# Reshaping a minibinder for a HEPN domain protein

The target is the pEK499-p136 HEPN domain-containing protein from Zhongshania antarctica: MTKYRPYQEITAQSINVATLMGLFNDLEKRSDNAAALTPVVVFLAFSMESYINSLGAQHLDIWDELERLPWKKKITILHKTVSKSPDWGSPPLQFASQIFKLRDRLAHGKPEIVYGPVLNSEEEAVEVLRNPTIFQPDWYSTINKVWLLESKNKFRTLMVYLGELFDRHESDHLAIAYTGIEELPDKNF

The starting binder has 91 residues: MRRPDEPRRVRIDEVPNIDADDPLDEDNLKFVIRSEDIRITLDHSDDEIDPSGEPGAAIFALVDLLDPDRDPFDRALDLQRAVLRYLRENR

In silico complex, binder last:
């Protein structure tokens, strides 16, 4: 008699993309909150790197030995697996580089000082401090609501670019959940 | 061709609508039911069903998917059951 076993496949990629989707929804509907911006960058990076690892694990038997390499090396290996070279100047790979640099600044940044203008009086200096946004470093100012909302399409383009290296169906690039039923072969009784 | 002792799987993948203007909209998801060469897409915001290939069309004929008031995931489960039935009957 045929038997059936339900299962779920748990992947970092599906968890990260689902989280990223929720973060974008919150950003669109409610938030002028600056603290809501950097989690989006973090989960963009997590989603991208976990998809790279999913592709590697699905298409290279030795991926367990490679999974902890820097993201650039992993992307190069994925391309070489299909006899291609990465086009680092292309928009998808430029976006990847931009997000991973921001992730690195957020995770590993050292203290830095941003100076205002040299002024003639303490009253002028206090007045400048009333607008603290002029003291953001340039890399941090990149992380704004408009730029992040525009990144949704860039993220889609990158995920499609990577999946299409391996001729994956267009619907497979961004899956957020996997459930299934396994039909088991009959055993001799 | 699949070996007789290898398990057959029927999956439901929950997927953002990658073709939409907003590809990460929580209110615009798809369910993709797939097994081997069968792929059936059920769109959250659209009652349209997109079967792929001849088995998909035959499976669609086995399932009443036209009730727009049913939860889309429950409709995806009905399709999954229909795919399992089709595969069992067409070994």
């Amino acid at each position: 008699m045929t038997k059936y076993r339900p299962y779920q496949e748990i992947t970092a990629q599906s968890i990260n993309v689902a989280t990223l989707m929720g973060l974008f929804n919150d950003l669109e509907k409610r938030s002028d909150n600056a603290a809501a911006l950097t989690p989006v960058v973090v989960f963009l990076a997590f989603s991208m790197e976990s998809y790279i690892n999913s592709l590697g694990a699905q298409h290279l038997d030795i991926w367990d030995e490679l999974e902890r390499l820097p993201w650039k090396k992993k992307i190069t290996i994925l391309h070489k697996t299909v006899s291609k070279s990465p086009d680092w100047g292309s928009p998808p790979l430029q976006f990847a580089s931009q997000i991973f640099k921001l992730r690195d600044r957020l995770a590993h940044g050292k203290p830095e000082i941003v100076y205002g203008p040299v002024l003639n009086s303490e009253e002028e200096a206090v007045e400048v401090l009333r607008n603290p946004t002029i003291f953001q470093p340039d890399w941090y100012s990149t992380i704004n609501k408009v730029w992040l909302l525009e990144s949704k399409n860039k993220f889609r383009t990158l995920m499609v670019y990577l999946g299409e290296l391996f001729d994956r169906h267009e619907s497979d690039h961004l899956a957020i959940a996997y459930t299934g039923i396994e039909e088991l072969p009959d055993k001799n009784f | 061709m699949r070996r007789p002792d290898e398990p057959r799987r029927v999956r439901i993948d929950e997927v953002p609508n990658i073709d939409a203007d907003d590809p990460l909209d929580e209110d615009n998801l798809k369910f993709v039911i797939r097994s081997e060469d069968i792929r059936i897409t059920l769109d959250h915001s659209d009652d349209e069903i997109d079967p792929s290939g001849e088995p998909g069309a035959a499976i669609f004929a086995l399932v009443d998917l036209l009730d727009p008031d049913r939860d889309p995931f429950d409709r995806a489960l009905d399709l999954q059951r229909a795919v399992l039935r089709y595969l069992r009957e067409n070994r």

The binder's first strand pairs with target strand I176–E183. The following loop lies against target helices bearing M21, F24, K152 and R156, while other binder strands reach target H169–D172. All structures and binding effects here are computed and would need checking by experiment.

## 1. R9L, I18E, R34Y

Binder R9 and R34 form salt bridges with target E182 and D172, and I18 nestles against target V160, E170 and L174. Together the swaps are predicted to be very harmful. The complex cannot be placed reliably, perhaps because both bridges go while a new acid faces E170.

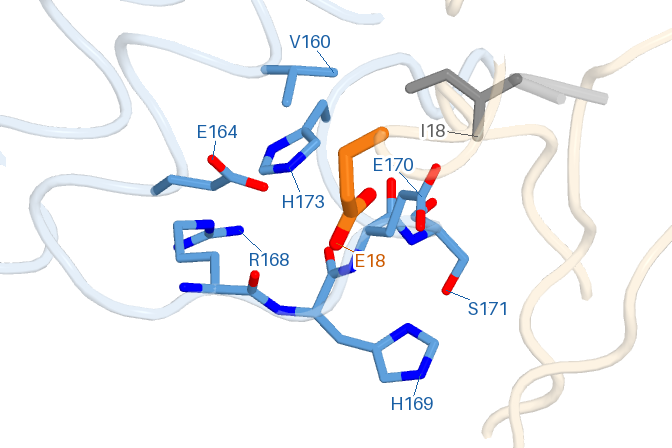
I18E, overlaid on the earlier pose near target V160, E170 and H173, with the old side chain gray, the new orange and target residues blue. In every panel, a dashed line is a polar contact in that particular model; the text follows the consensus of the predictions, so the two can differ.

## 2. V10L, D13F

Binder V10 shares backbone hydrogen bonds with target I181, and D13 lies against target Y178, near D172. This design is also predicted to be very harmful. No dependable pose emerges, though extra bulk may disturb the strand pairing.

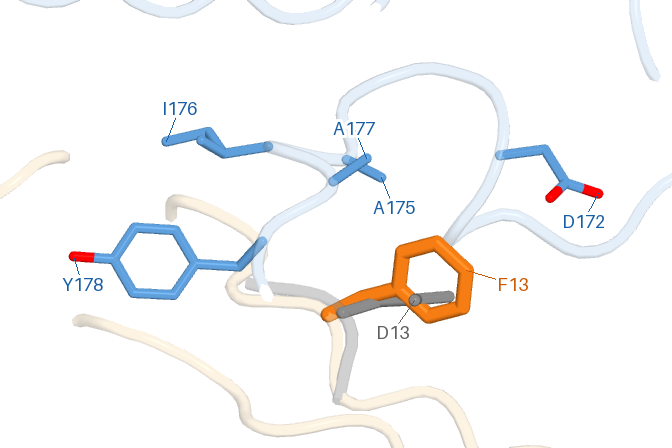
D13F with target D172, A177 and Y178.

## 3. D5Y, P23L

Binder D5 only grazes target P185, while P23 rests against target K152 and R156. Replacing both is predicted to be severely harmful. The binder's placement becomes uncertain, leaving no contacts to show which swap is responsible.

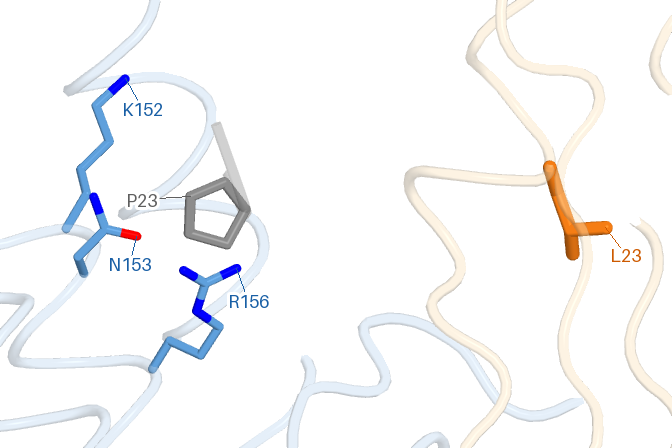
P23L, overlaid on the earlier pose, with target K152, N153 and R156.

## 4. V10E, I12W

The backbones of binder V10 and I12 pair with target I181 and T179. The swaps are predicted to be very harmful, again without a trustworthy pose. Valine and isoleucine favor strands, so losing both may loosen this edge.

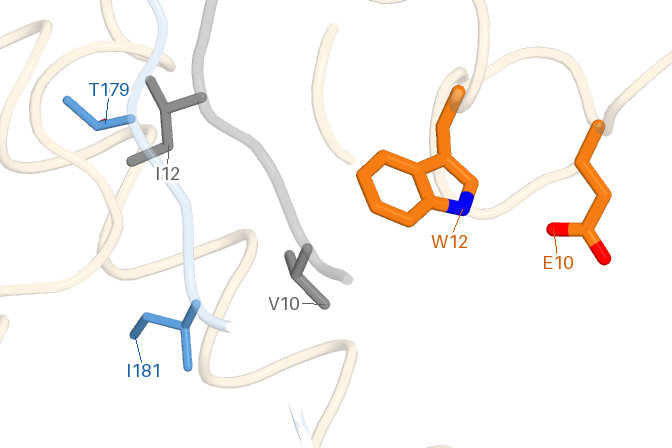
I12W and V10E, overlaid on the earlier pose, with target T179 and I181.

## 5. I18L, L87H

Binder I18 touches target R156, V160, E170, H173 and L174, while L87 has no lasting target contact. The pair is predicted to be helpful, and this design becomes the current lead.

L18 keeps those neighbors except V160, along with the backbone hydrogen bond to R156. H87 brushes target E183, which binder R8 and L84 now also lie against. A better fit around E183 may contribute, but neither swap is tested alone.

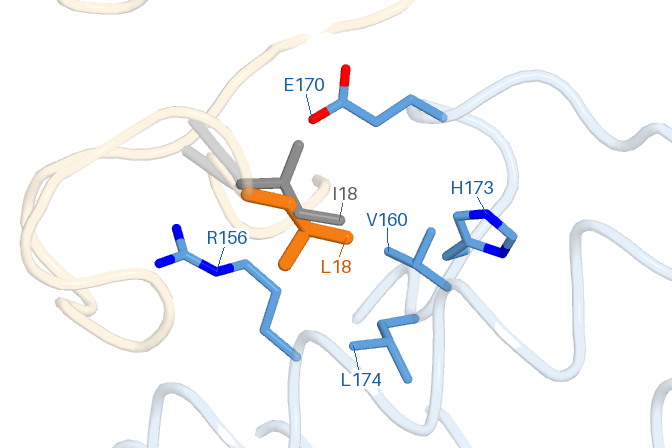
I18L with target R156, V160, E170, H173 and L174.

## 6. P7S, D22S, L84Q

Binder P7 leans on target E182, D22 forms a salt bridge with target K152, and L84 covers target Y4, I181 and E183. Against the current lead, the swaps are predicted to be very harmful.

The pose shifts. S7 disengages, S22 merely skims target N25, and Q84 hydrogen-bonds to the I181 backbone. Binder R8 loses its backbone pairing with E183, suggesting that this end of the strand frays without its nonpolar support.

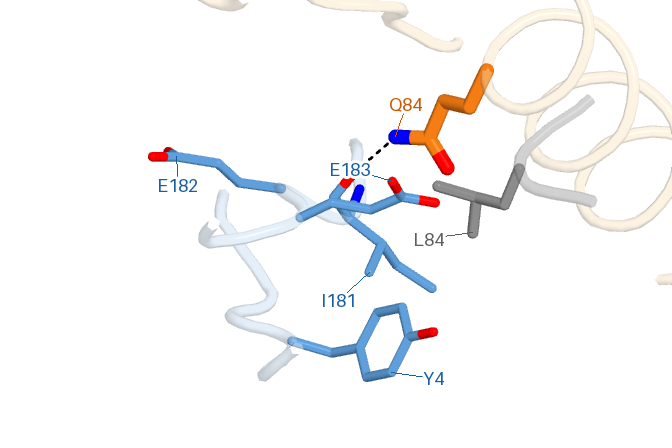
L84Q with target Y4, I181, E182 and E183.

## 7. R11H, L24F, R91H

Binder R11 bridges to target E9 and lies against Y178. Binder L24 sits among target M21, F24, K152 and F155, and R91 hydrogen-bonds to target T2. The combination is predicted to be harmful.

The new phenylalanine adds target L174 to its neighbors. H11 keeps Y178 but trades the salt bridge for a hydrogen bond to target Y7, H91 lets go, and binder R34 loses target D172. Shorter, mostly neutral histidines probably suit this acidic surface less well.

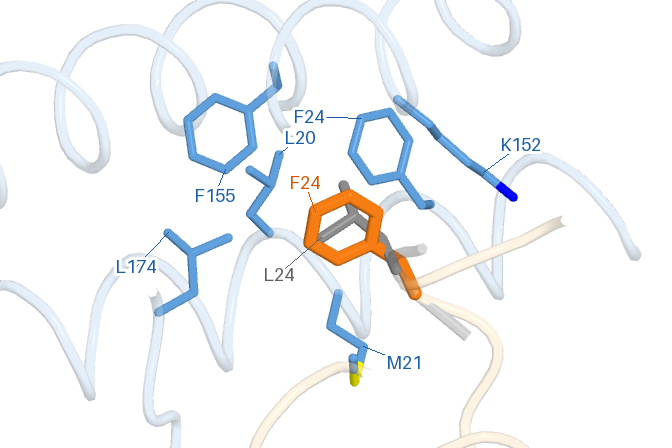
Binder L24F with target M21, F24, K152, F155 and L174.

## 8. E14Y, D21T, D22Y

Binder E14 pairs through its backbone with target I176 and A177. D21 lightly touches target N153 and R156, and D22 bridges to target K152. These swaps are predicted to be harmless but bring no clear gain, so the current lead stands.

Y14 preserves the pairing, reaches target Y178 and hydrogen-bonds to T179. T21 grazes target E28, and Y22 makes no stable contact. The K152 bridge seems dispensable, unless Y14 compensates.

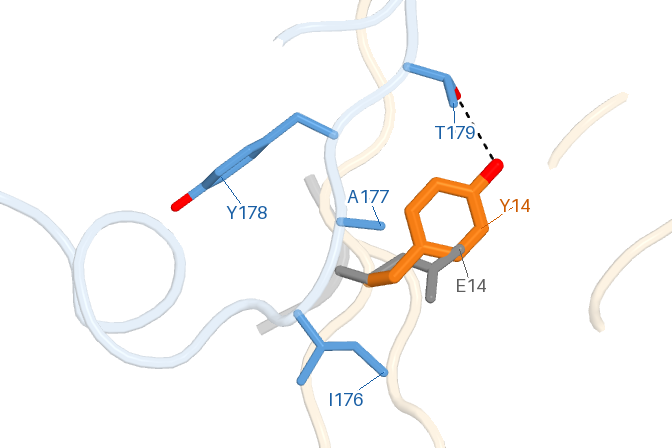
E14Y with target I176, A177, Y178 and T179.

## 9. R8K, R9F

Binder R8 pairs with the backbone of target E183, and R9 lies against target Y7 while bridging to E182. The design is predicted to be very harmful.

K8 retains the contacts of R8, but F9 only skims its neighbors and cannot form the bridge. Position 9 is the likelier culprit, consistent with design 1.

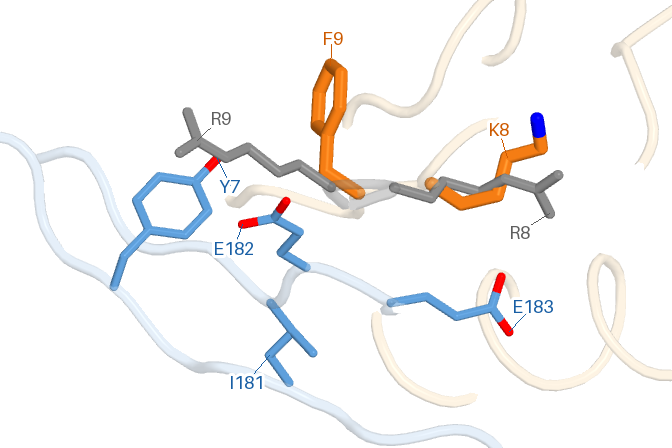
R8K and R9F with target Y7, I181, E182 and E183.

## 10. P23L, L29F, S52E

Binder P23 rests on target K152 and R156, L29 touches target M21 and I176, and S52 has no persistent contact. This set is predicted to be helpful, and all three swaps enter the current lead.

L23 settles against target M21, F24 and N25, with a backbone hydrogen bond to N25. F29 keeps I176, E52 stays free, and binder L18 gains M21. The rearranged loop plausibly covers this nonpolar patch better. P23L also appeared in design 3, so either D5Y did the damage there or leucine needs this setting.

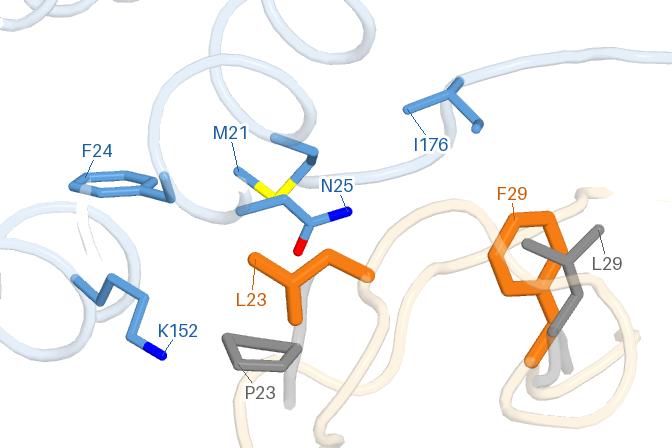
P23L and L29F, with the old binder overlaid on the new pose, beside target M21, F24, N25 and I176.

## 11. D19Y, R34Y

Binder D19 now forms a salt bridge with target R156, and R34 with target D172. Introducing the tyrosines is predicted to be harmful.

Y19 hydrogen-bonds to target N153, while Y34 finds no regular partner. That hydrogen bond probably cannot repay the lost charge pairing.

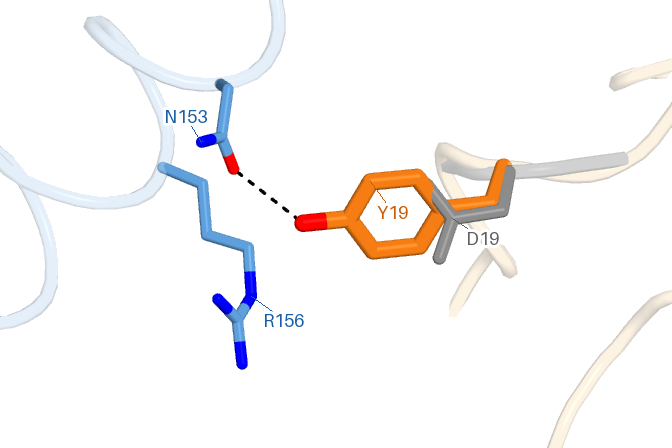
D19Y with target N153 and R156.

## 12. D5F, P16F, R39Y

Binder D5 grazes target P185, P16 fits against target M21 and I176, and R39 hydrogen-bonds to target H169. These aromatics are predicted to be severely harmful, and the pose becomes unreliable. Losing proline may unsettle the loop, although an aromatic at position 5 also recalls design 3.

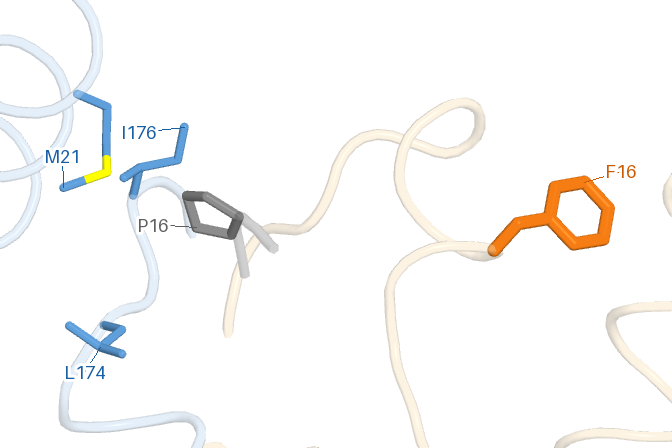
P16F, overlaid on the earlier pose, with target M21, L174 and I176.

## 13. L23A, R39H

Binder L23 covers target M21, F24 and N25, and R39 both touches and hydrogen-bonds to target H169. Shortening them is predicted to be harmful.

A23 loses contact, presumably too small to reach the patch. H39 stays against H169 without the hydrogen bond, so either swap could be costly.

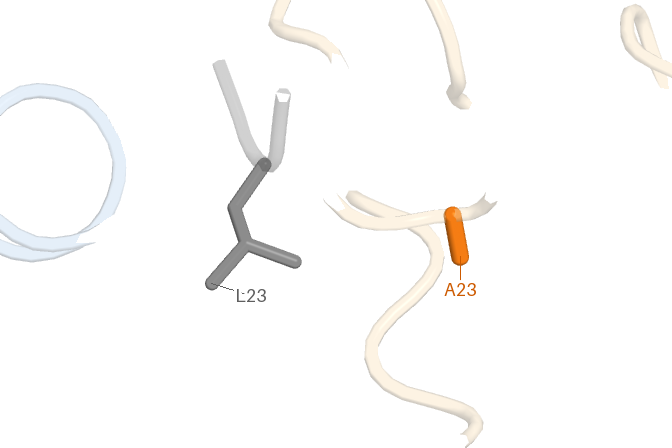
L23A, with the old binder overlaid on the new pose and no target residue close enough to draw.

## 14. R8Y, E14I

Binder R8 pairs with the backbone of target E183, and E14 with target I176 and A177. The swaps are predicted to be helpful, and both join the current lead.

Y8 and I14 keep the same contacts, while binder V32 gains target H169 and R34 hydrogen-bonds to target S171. The local contacts do not explain the gain, though both new residues favor strands and may steady the pairing.

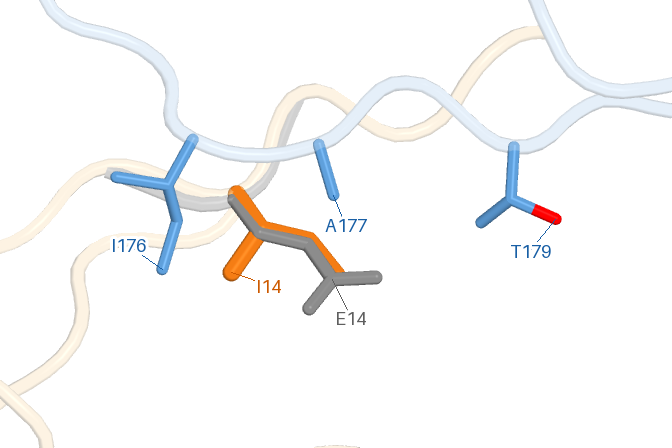
E14I with target I176, A177 and T179.

## 15. D13A, D21E, D50R

Binder D13 hydrogen-bonds to target S171 and touches Y178, but sits near the like charge of D172. D21 brushes target N25, and D50 makes no sustained contact. The set is predicted to be harmless, with no clear advantage, and is not kept.

A13 retains only Y178, E21 remains peripheral, and R50 stays unengaged. Relief from repulsion may offset the lost hydrogen bond.

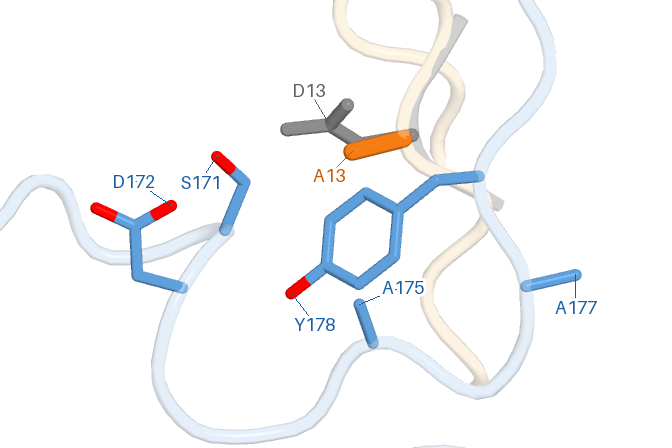
D13A with target S171, D172 and Y178.

## What this target favors

Design 14 is the best overall, carrying R8Y, E14I, I18L, P23L, L29F, S52E and L87H. Its modelled interface is confident, and it is predicted to be far better than the start.

Its sequence is: MRRPDEPYRVRIDIVPNLDADDLLDEDNFKFVIRSEDIRITLDHSDDEIDPEGEPGAAIFALVDLLDPDRDPFDRALDLQRAVLRYHRENR

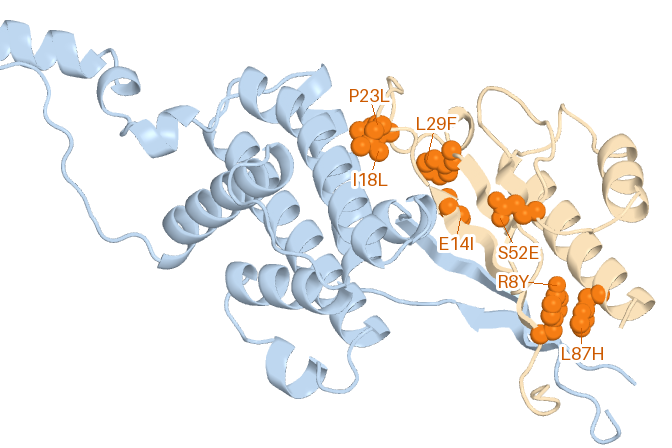
The final complex, with the target pale blue, the binder pale orange and the changed side chains as orange spheres.

The predictions favor a binder strand paired with target I176–E183 through positions 8, 10, 12 and 14, with strand-loving side chains such as tyrosine, valine and isoleucine. They favor arginines at binder 9, 11 and 34, facing target E182, E9 and D172, and an aspartate at 19, facing R156. Nonpolar binder residues P16, L18, L23 and L24 gather around target M21, while F29 covers I176 and L84 covers I181. Binder positions 21, 50 and 52 appear tolerant.

Since the swaps always came in groups, the cautions are inferences. The predictions argue against replacing those charged residues or binder R39, shrinking L23, making L84 polar, changing V10, or putting aromatics at binder positions 5, 12, 13 and 16.